The target is a bacterial YwbE family protein, possibly a single domain of it: MYLPGTRIEVKVKIDLPANEKIEPGTKGTVLSTVKKMVGIAYKIKLDDDREVDIHIVIMKNQTEIIED

The starting binder is a nanobody: EVQLVESGGRLVRTGGSLRLSCAASGFTFSNSVIGWFRQAPGKEREVVAAIHRNIGFTWHADFVKGRFTISRDNAKNTVYLQMNSLKPEDTAVYYCAAGHFLDFEFPDLYWGQGTQVTVSS

The site spans target strand residues D15 to P17 and D53 to H55, a loop carrying M37 and V38, and a helical stretch from V57 to Q62. The nanobody meets it with its three binding loops, CDR1, CDR2 and CDR3, and part of its framework. Numbering runs sequentially along each chain, without an antibody scheme. All structures and binding effects here come from computation, and none is measured in a laboratory.

## Positions 55 and 101

What happens when the binder takes I to Y at position 55 and F to I at position 101? The predicted effect is strongly positive, and this candidate becomes the best design so far.

In CDR2, I55 only grazes target V57. The tyrosine lies against target V57, N61 and Q62 and hydrogen bonds to Q62, a natural job for a ring with a polar tip. In CDR3, I101 keeps the phenylalanine's contacts with target H55 and I58 and adds V57.

Binder N31 trades its bond to the target D15 backbone for one to Q62 and meets I58. Binder H52 gains target V57, while binder H100 stops packing against target L16 and P17. Better coverage of the helix plausibly explains the gain, though neither substitution can take sole credit.

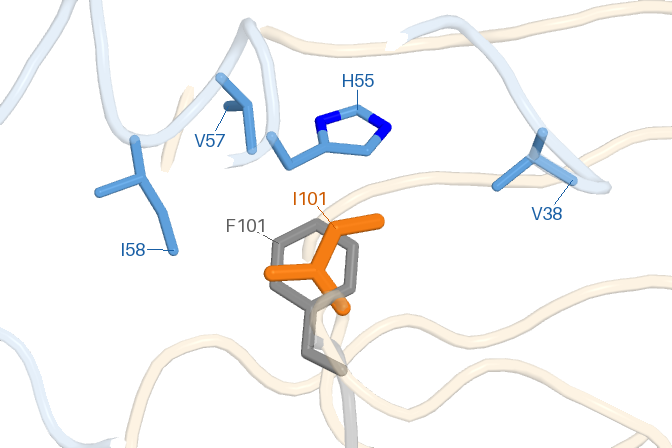
F to I at position 101 near target V38, H55, V57 and I58, with the old side chain gray, the new one orange and target residues blue. Only one of the repeated predictions is pictured each time, with dashes for its possible hydrogen bonds; some don't hold up in repeat predictions, and the text doesn't count them.

## Positions 57 and 59

How does CDR2 respond to F to I at position 57 with W to Y at position 59? The candidate comes out far behind in the prediction.

Binder F57 bridges target V38, H55 and V57, whereas isoleucine reaches only V57. Y59 keeps the tryptophan's contact with target V38. Elsewhere, binder L102 changes partners and binder F104 loses target M37. The broken bridge is a likely cost, although the smaller ring at 59 may contribute.

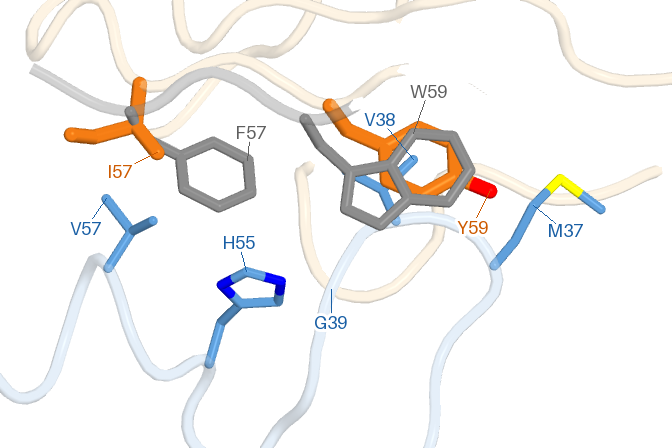
F to I at position 57 and W to Y at position 59, beside target V38, H55 and V57.

## Positions 57 and 102

What about F to M at position 57 together with L to H at position 102? The pair is computed to be strongly unfavorable.

Methionine holds target V57 and reaches K60, but gives up V38 and H55. In CDR3, L102 rests against target L16, I54 and I58. Histidine exchanges I54 for P17 and H55 and hydrogen bonds to the H55 backbone. That bond does not rescue the pair, and either substitution could be responsible.

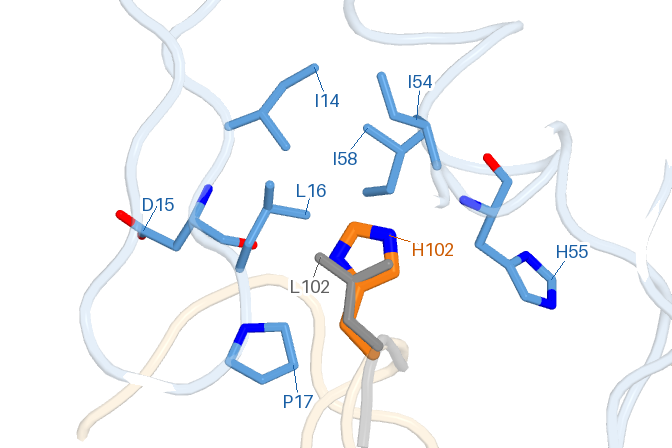
L to H at position 102, among target L16, P17, I54, H55 and I58.

## Positions 50 and 104

Where do A to M at position 50 and F to W at position 104 leave the design? They put it far behind in the prediction.

In CDR2, methionine touches target V38 just as alanine does. In CDR3, F104 covers target M37 and V38, but tryptophan keeps only V38. The binder's framework F37 also loses M37, and its L102 leaves target L16 and I58 for P17. The added bulk may spoil the fit around the target loop.

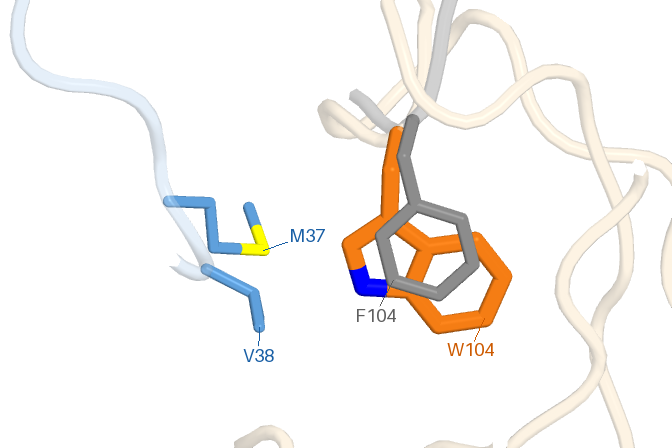
F to W at position 104, next to target M37 and V38.

## Position 57

What does F to E at position 57 do on its own? Its predicted effect is negative.

Glutamate keeps target V57 and forms a salt bridge with target K60, but loses V38 and H55. Binder W59 picks up target H55 and V57. Apparently neither that adjustment nor the charge pair makes up for an aromatic ring lying across the site.

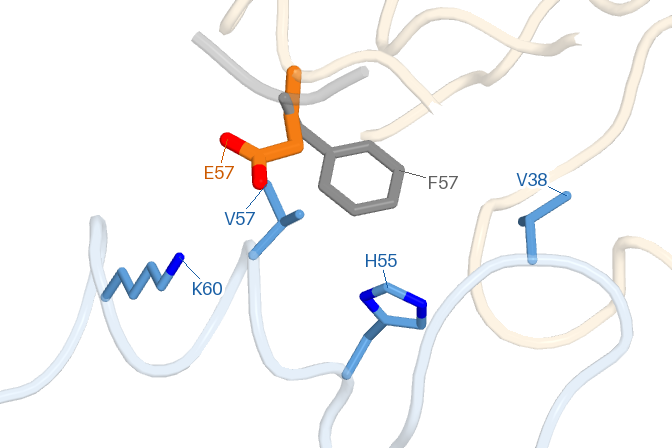
F to E at position 57, with target V38, H55, V57 and K60.

## Position 55

How does Y to N at position 55 fare? This substitution is computed to be highly unfavorable.

Asparagine can form hydrogen bonds, but it is much shorter than tyrosine. It only brushes target V57 and N61, and the bond to Q62 disappears. Binder H52 also loses target V57. As a lone substitution, this shows that the prediction depends heavily on Y55.

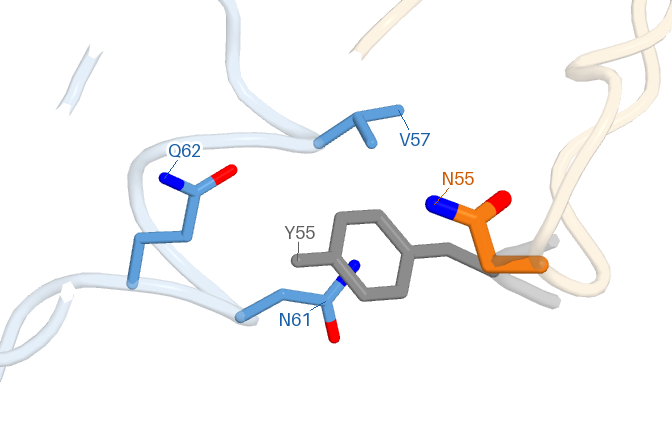
Y to N at position 55, facing target V57, N61 and Q62.

## Positions 33 and 108

What comes of V to L at position 33 plus D to N at position 108? The prediction is essentially unchanged, and neither is kept.

In CDR1, leucine reaches target V38, where valine has no lasting contact. CDR3 position 108 makes no consistent contact in either form. Several binder residues already surround V38, so another may add little.

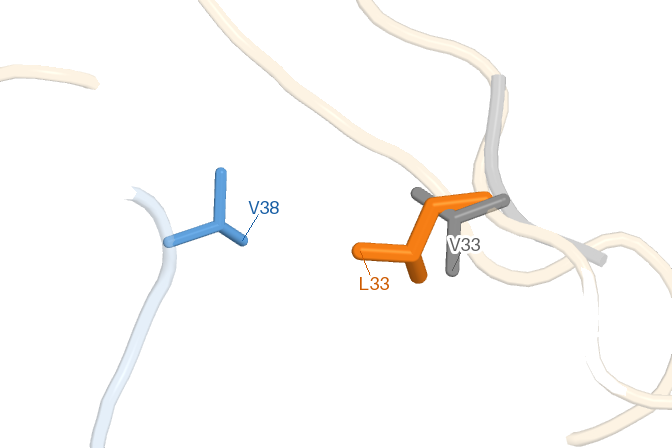
V to L at position 33, beside target V38.

## Position 106

What is the effect of F to V at position 106? The candidate comes out about level with the best design so far, which stays in place.

This CDR3 phenylalanine leans on target M37, and valine hardly reaches it. The contact seems dispensable, perhaps because binder F37, V47 and F104 also cover that methionine.

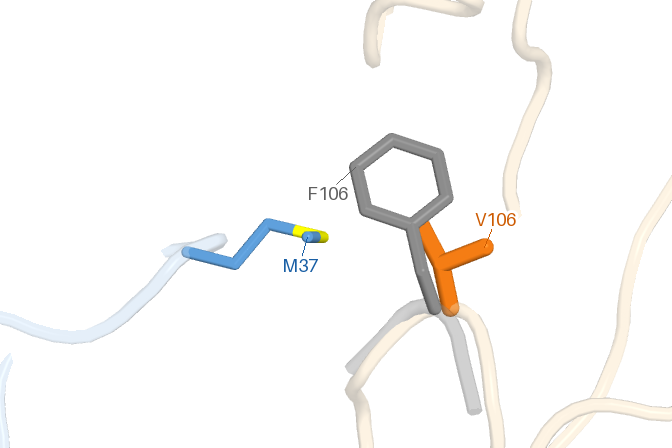
F to V at position 106, beside target M37.

## Position 55 again

How does the binder take Y to S at position 55? The predicted effect is strongly negative.

Serine has a hydroxyl, as tyrosine does, but holds it close to the backbone. It skims target V57 and N61 and makes no bond to Q62. Together with the asparagine result, this suggests that polarity is not enough without the ring's reach and packing surface.

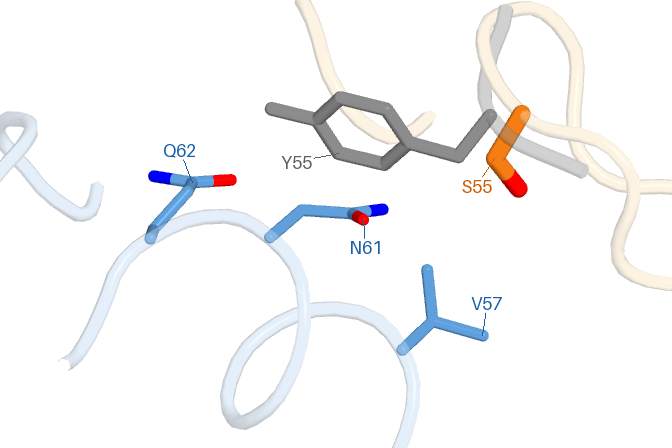
Y to S at position 55, facing target V57, N61 and Q62.

## Positions 102 and 103

What follows from L to P at position 102 and D to F at position 103? This candidate falls far behind in the prediction.

Beforehand, binder L102 touches target L16, I54 and I58, and binder D103 touches target P17. The candidate cannot be placed reliably on the target, so its contacts are unknown. Proline restricts the backbone and removes an amide hydrogen, which could distort CDR3.

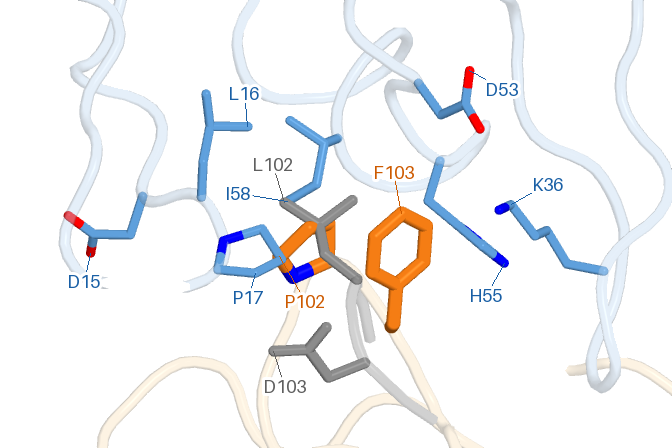
L to P at position 102 and D to F at position 103, with target L16, P17, D53, H55 and I58.

## Positions 31 and 102

What if the binder carries N to Y at position 31 and L to W at position 102? The combination is computed to be very unfavorable.

In CDR1, N31 touches target I58 and hydrogen bonds to Q62, while tyrosine finds no stable partner. Tryptophan leaves target L16 and I54 and sits against H55, V57 and I58. The whole binder shifts, with its V47 sliding from target M37 to V38. One or both large rings may not fit the earlier arrangement.

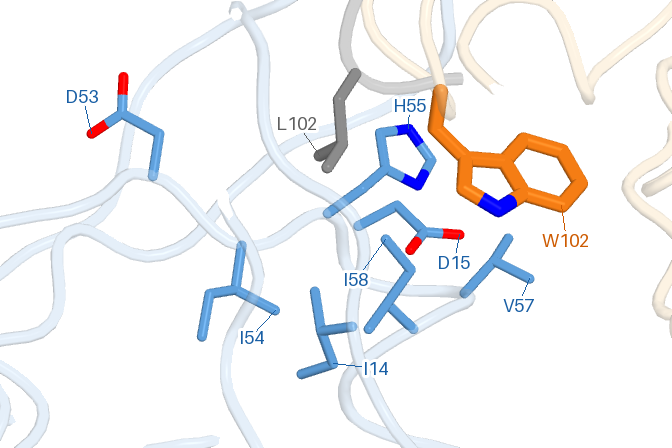
L to W at position 102, near target I54, H55, V57 and I58.

## Positions 59 and 103

How do W to Y at position 59 and D to L at position 103 work out together? Their predicted effect is negative.

Binder position 59 still touches target V38, and position 103 still touches target P17. The contacts therefore do not explain the decline or say which substitution causes it.

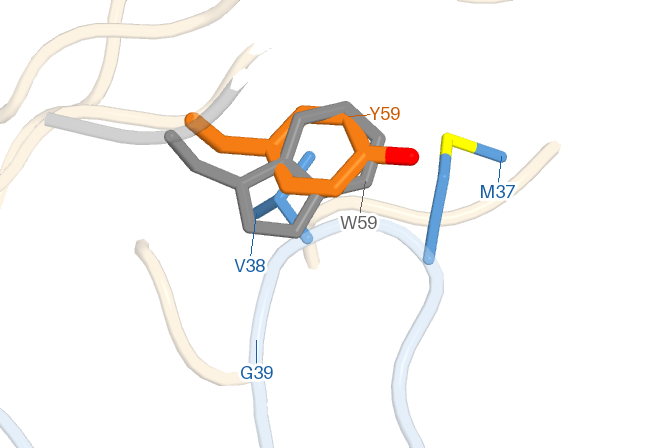
W to Y at position 59, alongside target M37, V38 and G39.

## Positions 57 and 104

What results from F to S at position 57 with F to R at position 104? In the prediction, the candidate comes out a long way behind.

Serine abandons target V38, H55 and V57 and hydrogen bonds to N61. Arginine leaves target M37 and V38 for glancing contacts with K36, E51 and D53. The binder repositions, and its Y55 loses target V57. Polar side chains seem poor replacements for rings that cover largely hydrophobic surface.

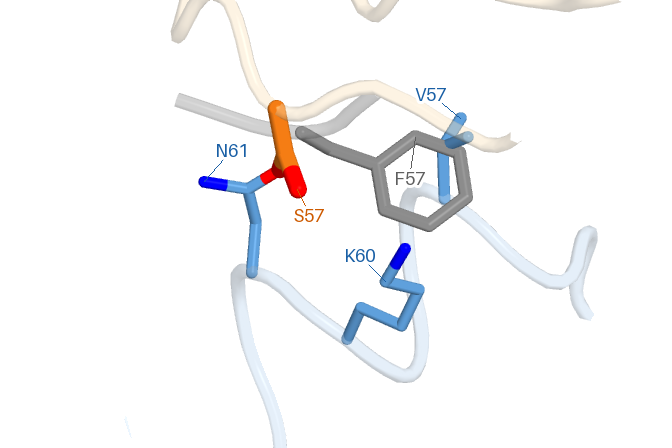
F to S at position 57 near target V57, K60 and N61, with the old binder overlaid on the new pose.

## Position 103

What does D to F at position 103 do alone? It is computed to be roughly neutral and is not carried forward.

Phenylalanine keeps the aspartate's contact with target P17 and adds L16, but binder L102 loses L16, so the changes may cancel. This also points to proline as the likelier problem in the earlier pair at 102 and 103.

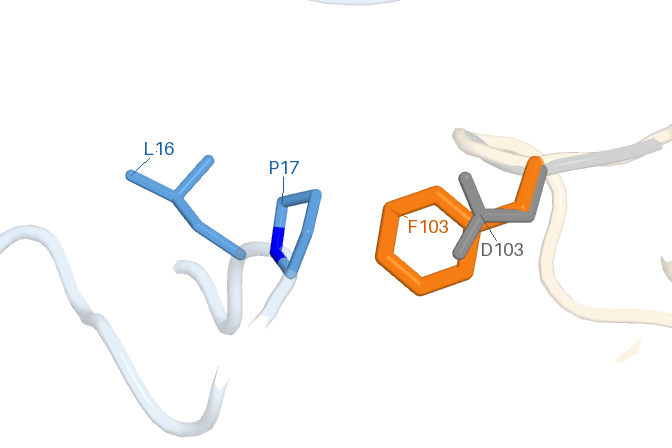
D to F at position 103, next to target L16 and P17.

## Positions 55 and 105

Where does the design land with Y to P at position 55 and E to D at position 105? The predicted effect is large and negative.

No dependable bound arrangement emerges, so there are no new contacts to read. In the best design so far, CDR3's E105 only grazes target M37, whereas Y55 engages target V57, N61 and Q62. Given the other substitutions at 55, losing the tyrosine is the more probable cause.

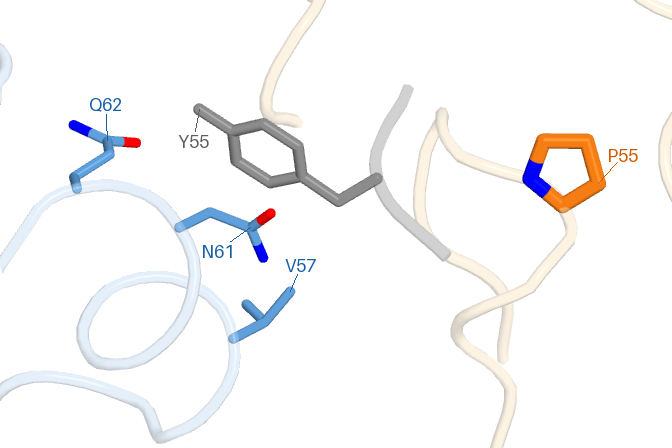
Y to P at position 55 near target V57, N61 and Q62, with the candidate overlaid on the earlier design's pose.

## Position 32

What happens with S to V at position 32? The substitution is computed to be favorable, and it joins Y55 and I101 in the best design so far.

Neither side chain at this CDR1 position makes a lasting target contact, so the interface offers no explanation. Valine might help settle the loop's shape, but that is a guess.

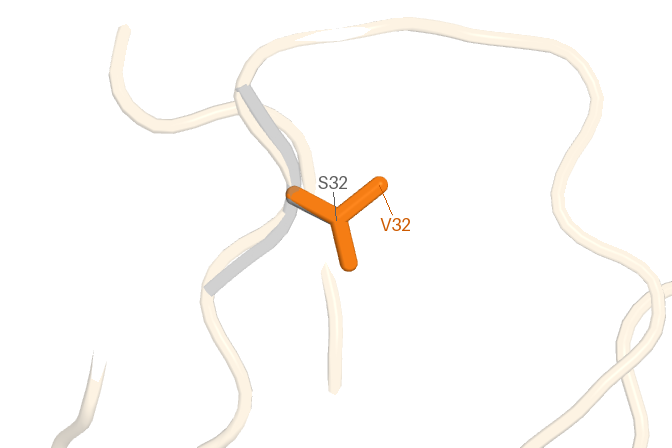
S to V at position 32, with no target residue close enough to draw.

## Positions 30 and 102

How do S to N at position 30 and L to Q at position 102 compare with that updated design? The candidate comes out ahead in the prediction, and both are kept.

In CDR1, S30 scarcely meets target D15, while asparagine hydrogen bonds to it. Q102 retains the leucine's packing against target L16, I54 and I58 and adds hydrogen bonds to the backbone of target D53 and H55. Binder H100 also gains contact with D15. Glutamine's short carbon chain and amide tip appear to suit a spot where hydrophobic side chains border an available strand backbone, though its share of the gain cannot be separated from N30's.

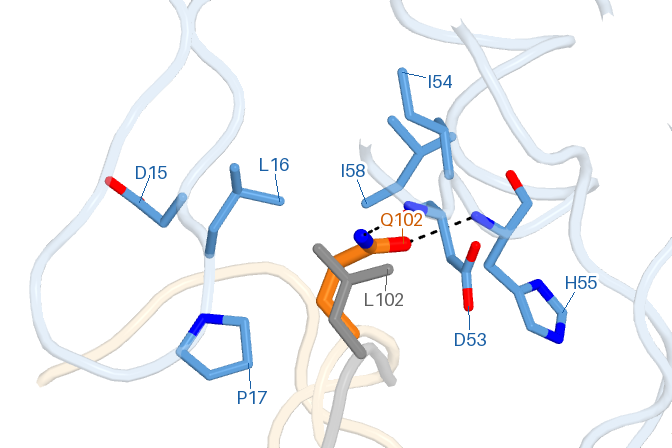
L to Q at position 102, among target L16, D53, I54, H55 and I58.

## The resulting design

The best design overall carries N30, V32, Y55, I101 and Q102. It comes out far ahead of the start in the prediction, with a confidently modelled interface.

Its sequence is: EVQLVESGGRLVRTGGSLRLSCAASGFTFNNVVIGWFRQAPGKEREVVAAIHRNYGFTWHADFVKGRFTISRDNAKNTVYLQMNSLKPEDTAVYYCAAGHIQDFEFPDLYWGQGTQVTVSS

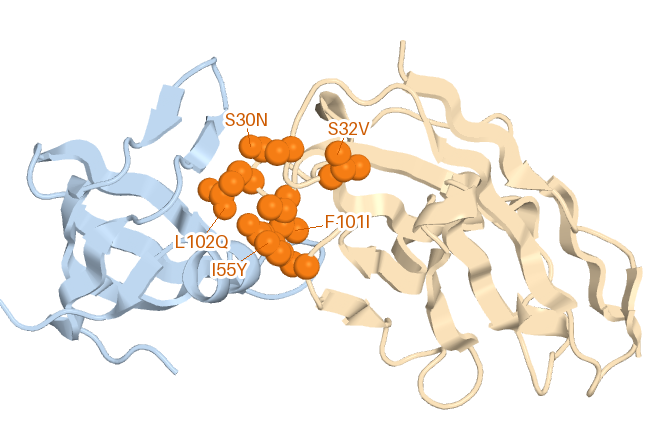
The whole final complex, with the target pale blue, the binder pale orange and side chains that differ from the start as orange spheres.

The predictions favor aromatic side chains at binder positions 55 and 57, where single substitutions give the clearest evidence. Tyrosine at 55 covers the target helix and bonds to Q62, while phenylalanine at 57 spans target V38, H55 and V57. Around target M37 and V38, the favored design keeps a hydrophobic cluster of binder F37, V47, A50, W59 and F104.

With support only from paired substitutions, the predictions also favor hydrophobic isoleucine at 101 and amides at 30, 31 and 102, which bond to target D15, Q62 and the strand backbone respectively. Valine at 32 helps without steady contact, and positions 33, 103, 106 and 108 show some tolerance.

The predictions argue against small residues at 55 and against giving up the ring at 57, even for a salt bridge. Less certainly, they disfavor proline or tryptophan at 102, tyrosine at 59, charge at 104 and extra bulk at 50 and 104. New polar contacts appear to pay off on this target when the hydrophobic packing around them is preserved.